# Designing an antibody Fv against coatomer subunit delta

Target, coatomer subunit delta from Dikarya (possibly a single domain): MVVLAASICTKGGKPVISRQFREMPRSRIDRLLTSFPKLIPANSQHTSIEAQDVCYVYQLLEDLYILLITNKGSNILQDIDTLHLFVS

Starting heavy (HC) and light (LC) chains, each numbered sequentially: VH: EVQLVESGAEVKKPGSSVKVSCMASGGFFRFFIFSWVRQAPGQGLEWMGGILPFNGTANYAQKFQGRVTITADASTSTVYMELSSLRSEDTAVYYCARESSGALVGINDYVLGVWGQGTTVTVSS VL: QSALTQPASLSGSPGQSITISCSGSSSDVGRYKYISWYQQHPGKAPKLIIYDVSKRPSGVSDRLSGSKSGTTASLTISGLQAEDEADYYCSSYAGGGTLVFGGGTKLTVL

Computed backbone of the complex, before any changes:
Amino acid sequence: MVVLAASICTKGGKPVISRQFREMPRSRIDRLLTSFPKLIPANSQHTSIEAQDVCYVYQLLEDLYILLITNKGSNILQDIDTLHLFVS
Amino acid sequence: EVQLVESGAEVKKPGSSVKVSCMASGGFFRFFIFSWVRQAPGQGLEWMGGILPFNGTANYAQKFQGRVTITADASTSTVYMELSSLRSEDTAVYYCARESSGALVGINDYVLGVWGQGTTVTVSS
Amino acid sequence: QSALTQPASLSGSPGQSITISCSGSSSDVGRYKYISWYQQHPGKAPKLIIYDVSKRPSGVSDRLSGSKSGTTASLTISGLQAEDEADYYCSSYAGGGTLVFGGGTKLTVL
């Protein structure tokens, strides 16, 4: 599993805290985080979204999204488990 | 409100080990990098190492590699620093510190916005 | 020995401006991109006062400002006051997931 970044953010996409795990320009991580809320289907129960070059694995916890940004081909079930450990 | 509460002062003999604890309040313990920074009397700040509790990844300053072990216990929101083979020059105040919260944090450019009050470790015969 | 060089001490009079330098010693310069500064009063823990070269955390006076030119970062304190008397440390990423502090500058207000 290659996790690129993690974030805790509001439903509008404003980050509360973010953490990158792989070196990348701050501008790229900012774009990935600001793109995330635009990709969420309005009434979906999905926990992952496959974008062009990354995957978002997320969970809504009360008023906040807790999310992982992974490379494509990452194991979604392991990523969900990782996400749950991240917030416990 | 985030606070870091360190364990009490220690007096140790040369050749022994010390383990200092740092309990963090506030949520999301696994999400933040914690560092240990020491300061010998009359000297400057010296970064010893840091840990990301999320996956237990720790990194150490080369000077301390092999003598320092930094660990985290998420169930108690506590970070530990253990320094072995103590010498008189290890007499110092040991601070724990946590990275600042913020909108963007680079993997390798975090800053230490929250500090404990320090633990005095004295190594003497 | 620190990779970030600061003057050991500086002094100034109330109301003056003073600048503390922090120079990288390495010509492989990508890693001193983002300098932070810490203030420490005697007997107290350090306090973050500048990050990302020039940004101030909430609650830090605008009399404190940071800048960088080449491999040298600077902390400037304008309108010097007695409470500015403290030790000042710069810090940066040092490779391999590690940080480094400069040697520190003792600022005396006369």

All structures and binding effects here are computed predictions, not laboratory measurements.

## Variant 1

Claim: the HC Phe31→Tyr, LC Asp52→Ser variant and the reference (the best design so far, here the start) bind about equally. True or false?

Result: False; predicted binding is worse. Neither design is placed reliably on the target, so contacts cannot explain these CDR-H1 and CDR-L2 edits.

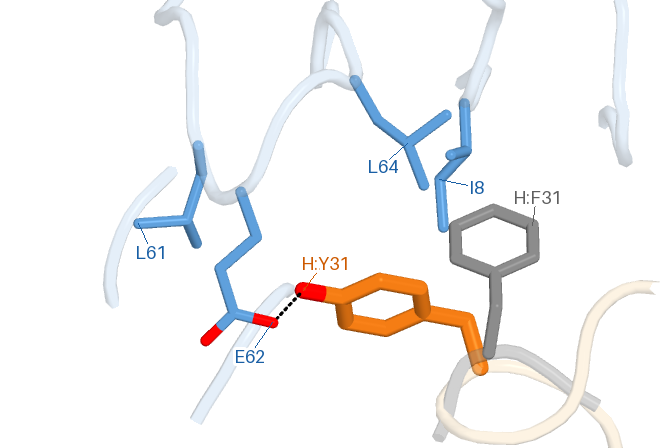
HC Phe31→Tyr near target Ile8, Leu61, Glu62 and Leu64, with the old side chain overlaid in gray, the new one orange and target residues blue. These views use one predicted model apiece and draw its polar contacts as dashes; a bond that most other predictions lack is treated as absent in the text.

## Variant 2

Would HC Ile33→Lys with HC Asn55→Asp hurt binding?

Result: No, it should help, according to the prediction. A defined pose emerges, with Lys33 (CDR-H1) against target Arg19 despite their shared positive charge. Asp55 (CDR-H2) makes no lasting contact. Neither edit can be credited alone, and both enter the reference.

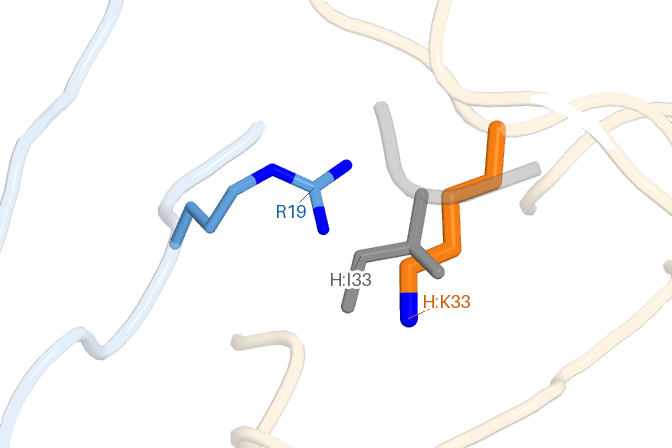
HC Ile33→Lys beside target Arg19.

## Variant 3

Is this binder improved by HC Phe28→Trp?

Result: It appears not; predicted binding worsens. Phe28 in CDR-H1 rests on target Ile8 and Leu64. With tryptophan the pose becomes uncertain, perhaps because the larger ring fits this hydrophobic patch poorly.

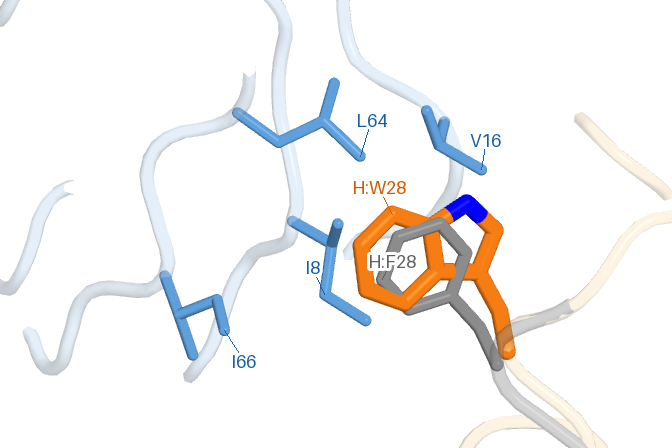
HC Phe28→Trp overlaid on the reference pose, near target Ile8, Val16, Leu64 and Ile66.

## Variant 4

Say whether HC Phe28→Gly with HC Asp109→Asn hurts or helps binding.

Result: It is predicted to hurt badly. Glycine removes the ring lying on target Ile8 and Leu64, while asparagine removes the charge behind a CDR-H3 salt bridge to target Arg26. Either loss could explain why no reliable pose remains.

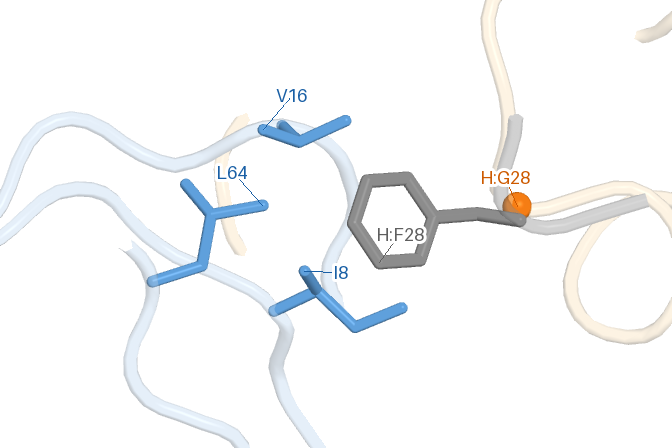
HC Phe28→Gly overlaid on the reference pose, near target Ile8, Val16 and Leu64.

## Variant 5

True or false: HC Phe28→Asn with HC Phe32→Trp would boost affinity.

Result: False; predicted affinity falls sharply, and the pose is uncertain. Polar asparagine probably suits target Ile8 and Leu64 poorly, and tryptophan may crowd target Ile17, which Phe32 of CDR-H1 contacts.

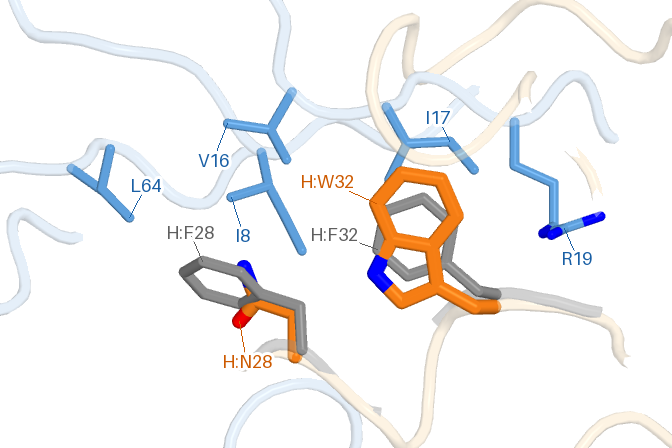
HC Phe28→Asn and Phe32→Trp overlaid on the reference pose, near target Ile8, Ile17 and Leu64.

## Variant 6

Claim: the HC Glu99→Tyr, LC Tyr34→Asp variant and the reference bind about equally. True or false?

Result: False; modelled binding is far worse, with no dependable pose. In the reference, Glu99 (CDR-H3) touches target Ile17 and forms a salt bridge with target Arg19, while LC Tyr34 (CDR-L1) leans on target Arg26. Losing either the charge or the ring may be responsible.

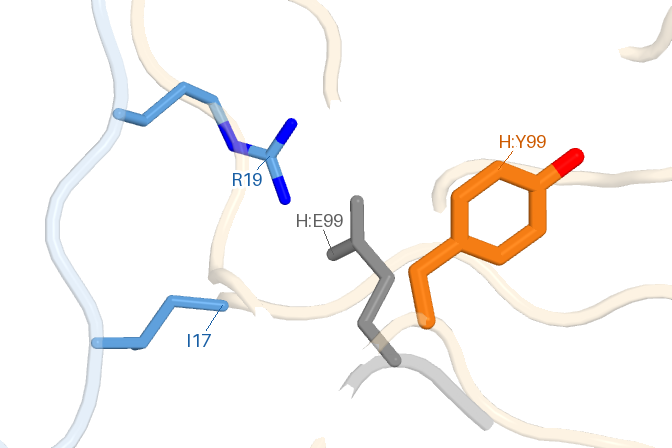
HC Glu99→Tyr overlaid on the reference pose, near target Ile17 and Arg19.

## Variant 7

Would HC Val105→Leu hurt binding?

Result: No, it is expected to help. This CDR-H3 position already shares backbone hydrogen bonds with target strand residues Ser18 and Gln20. Leucine keeps them, reaches target Ile17 and Arg19, and adds a backbone hydrogen bond to Arg19. Its extra length probably covers the strand better, though contacts also shift elsewhere. Leu105 is carried forward.

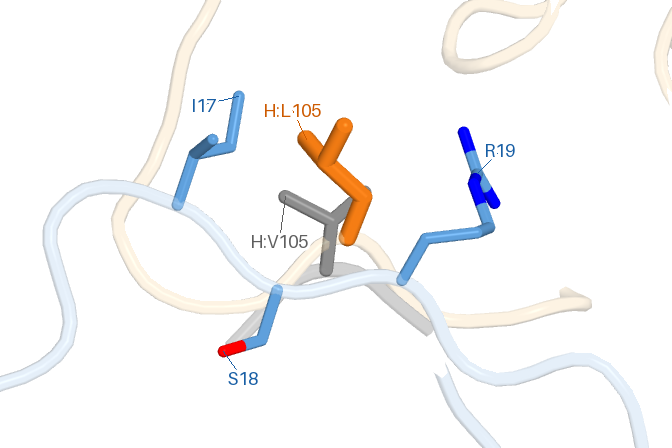
HC Val105→Leu beside target Ile17, Ser18 and Arg19.

## Variant 8

Is this binder improved by HC Ile107→Pro with HC Tyr110→Ile?

Result: It appears so in the prediction. Like isoleucine, Pro107 lies along target Gln20, Phe21, Arg22 and Glu23, while position 110 has no persistent contact either way. Proline may stiffen CDR-H3, but the edits are not separated. Both join the reference.

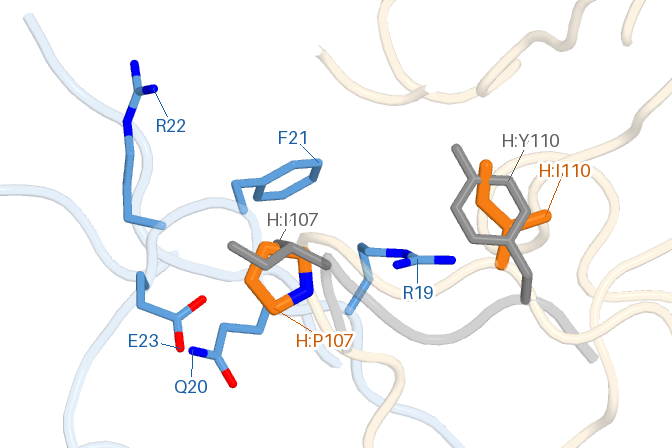
HC Ile107→Pro and Tyr110→Ile, with target Arg19 through Glu23.

## Variant 9

Say whether HC Pro107→Thr hurts or helps binding.

Result: It hurts greatly in the model. Threonine keeps target Gln20 through Arg22 but loses Glu23, and HC Phe54 leaves target Ala6. Proline's ring may hold the loop in a shape that fits.

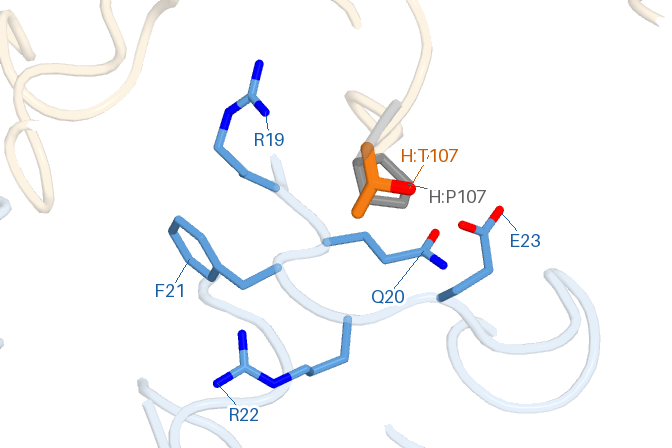
HC Pro107→Thr beside target Arg19 through Glu23.

## Variant 10

True or false: HC Phe28→Leu with HC Phe31→Asp would boost affinity.

Result: False; computed affinity drops steeply, and the pose is unresolved. In the reference, Phe28 covers target Ile8, Val16 and Ile17, and Phe31 spans target Ala6 to Ile8, Ile17 to Arg19, and Phe86. Burying a charge on this largely hydrophobic surface is probably costly, though the smaller Leu28 may contribute.

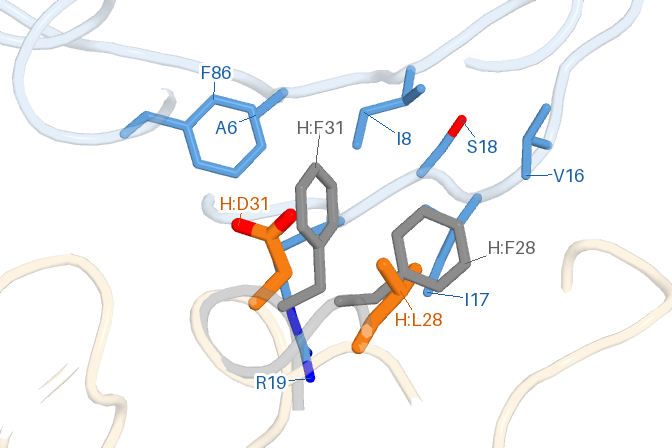
HC Phe28→Leu and Phe31→Asp overlaid on the reference pose, near target Ile8, Val16, Ile17 and Phe86.

## Variant 11

Claim: the HC Phe31→Leu variant and the reference bind about equally. True or false?

Result: False; predicted binding is much weaker. Leucine retains target Ile8, Ile17, Arg19 and Phe86 but gives up Ala6, Ser7 and Ser18. HC Ala103 also loses its backbone hydrogen bond to target Ser18, so the smaller side chain may loosen the surrounding fit.

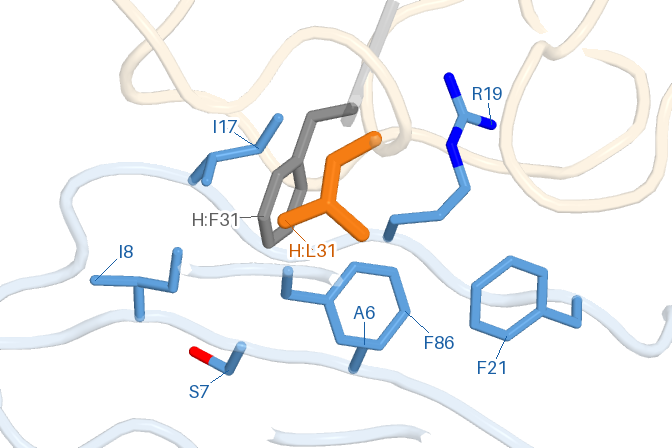
HC Phe31→Leu among target Ala6, Ile8, Ile17, Arg19 and Phe86.

## Variant 12

Would HC Phe31→Leu with HC Gly106→Ser hurt binding?

Result: No, the model says it should help. Leu31 touches only target Ile17, Arg19 and Phe86. Ser106 (CDR-H3) keeps glycine's backbone hydrogen bond to target Arg19, and HC Leu105 now also presses on target Ser18. Serine is the only difference from variant 11, so it accounts for the reversal, possibly by restraining the loop. Both edits are kept.

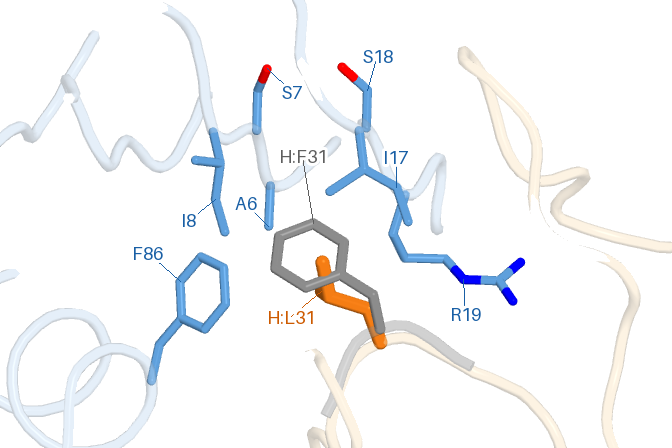
HC Phe31→Leu among target Ala6, Ile17, Arg19 and Phe86.

## Variant 13

Is this binder improved by HC Phe32→Ile with HC Leu105→Pro?

Result: It appears not; predicted binding worsens greatly. Ile32 still meets target Ile17, but Pro105 only grazes the target, and the backbone bonds to target Ser18 and Gln20 vanish. Proline lacks an amide hydrogen for strand pairing, making it the likelier cause.

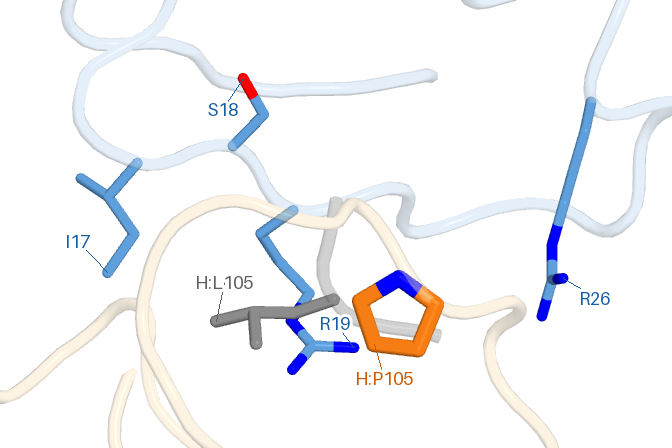
HC Leu105→Pro near target Ile17, Ser18, Arg19 and Arg26.

## Variant 14

Say whether HC Leu31→Phe with HC Leu105→Ala hurts or helps binding.

Result: It is expected to hurt severely. Phe31 regains its broad footprint. Ala105 keeps the backbone pairing, but its side chain meets only target Arg19, losing Ile17 and Ser18. Pairing alone may be insufficient, although Phe31 could also be less suitable alongside Ser106.

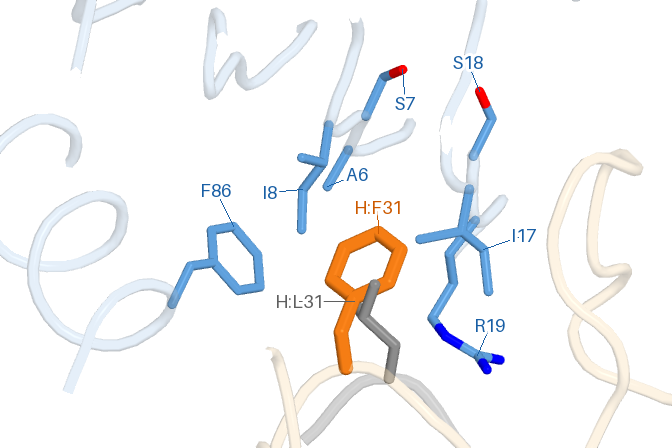
HC Leu31→Phe among target Ala6, Ile8, Ile17 and Phe86.

## Variant 15

True or false: HC Leu31→Met with HC Phe54→Tyr would boost affinity.

Result: False; predicted affinity goes down. Methionine keeps leucine's contacts and adds target Ser18. Tyr54 (CDR-H2) holds target Phe21, Thr82 and Phe86 but loses Ala6 and Leu68. Its hydroxyl may suit this nonpolar pocket poorly, though neither edit is tested alone.

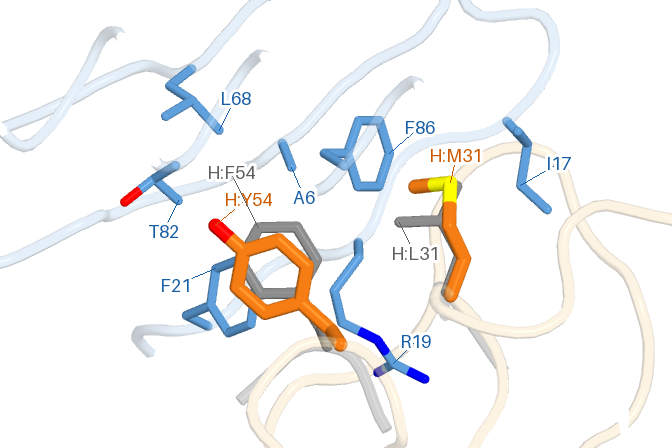
HC Leu31→Met and Phe54→Tyr near target Ile17, Phe21, Leu68, Thr82 and Phe86.

## Variant 16

Claim: the HC Pro107→Gly variant and the reference bind about equally. True or false?

Result: False; computed binding is far worse. Glycine merely brushes the target loop that proline covers, and HC Asn108 trades its hydrogen bond with target Glu23 for others to Gln20 and Met24. Lost packing and added flexibility probably both matter.

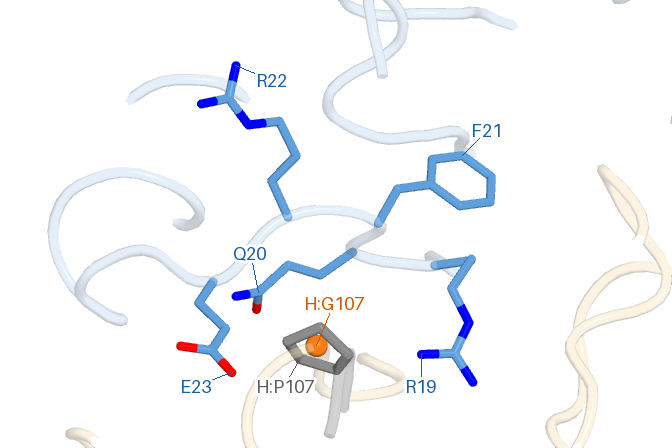
HC Pro107→Gly beside target Arg19 through Glu23.

## Variant 17

Would HC Gly102→Ser with HC Leu105→Glu hurt binding?

Result: Yes, it is predicted to hurt greatly. Gly102 (CDR-H3) skims target Ile17, whereas serine makes no consistent contact. Glu105 gains a salt bridge to target Arg26 but abandons leucine's packing and backbone pairing along the strand. The exchange looks unfavorable, though Ser102 may share responsibility.

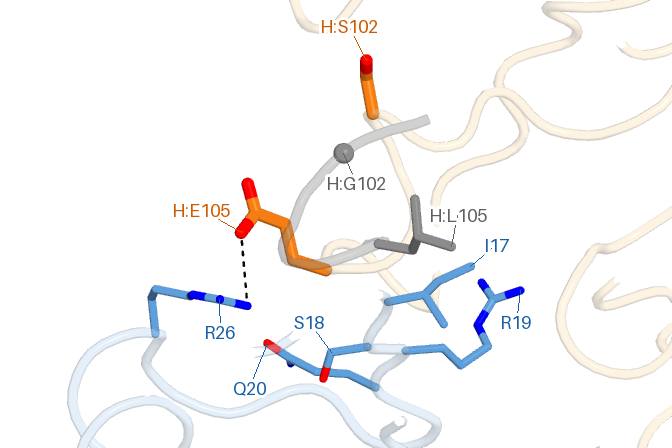
HC Gly102→Ser and Leu105→Glu near target Ile17 through Gln20 and Arg26.

## What this target wants

The best design is variant 12: VH: EVQLVESGAEVKKPGSSVKVSCMASGGFFRLFKFSWVRQAPGQGLEWMGGILPFDGTANYAQKFQGRVTITADASTSTVYMELSSLRSEDTAVYYCARESSGALLSPNDIVLGVWGQGTTVTVSS VL: QSALTQPASLSGSPGQSITISCSGSSSDVGRYKYISWYQQHPGKAPKLIIYDVSKRPSGVSDRLSGSKSGTTASLTISGLQAEDEADYYCSSYAGGGTLVFGGGTKLTVL

It carries HC Leu31, Lys33, Asp55, Leu105, Ser106, Pro107 and Ile110, with LC unchanged. Its predicted binding is far better than the start's, with a confidently modelled interface.

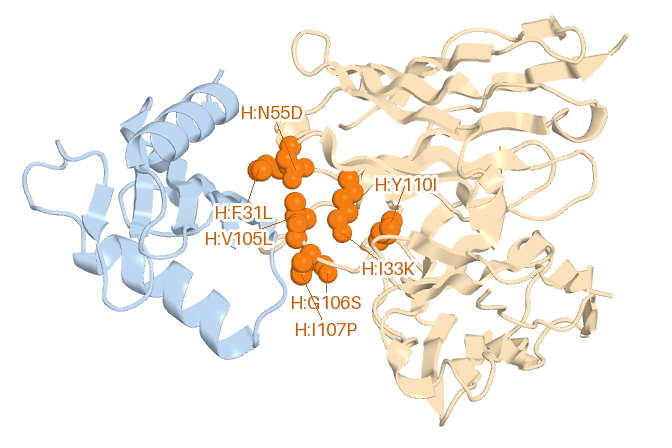
The final complex, with the target pale blue, the binder pale orange and changed side chains as orange spheres.

The predictions favor a CDR-H3 that pairs with the target strand at Ser18 and Gln20 through the backbones of HC Ala103 and Leu105. They prefer leucine's hydrophobic reach at 105, followed by Ser106 and a rigid Pro107 against the target loop.

They also favor nonpolar cover from the other HC loops: Phe28 and Phe32 around target Ile17, Phe54 among target Phe21, Leu68 and Phe86, and Leu31, provided Ser106 accompanies it. HC Glu99 supplies a negative partner for target Arg19.

Avoid tryptophan at HC 28 and threonine or glycine at HC 107. On weaker evidence from paired edits, also avoid polar or charged groups on the hydrophobic patches, removing HC Glu99, and substitutions that break the strand pairing.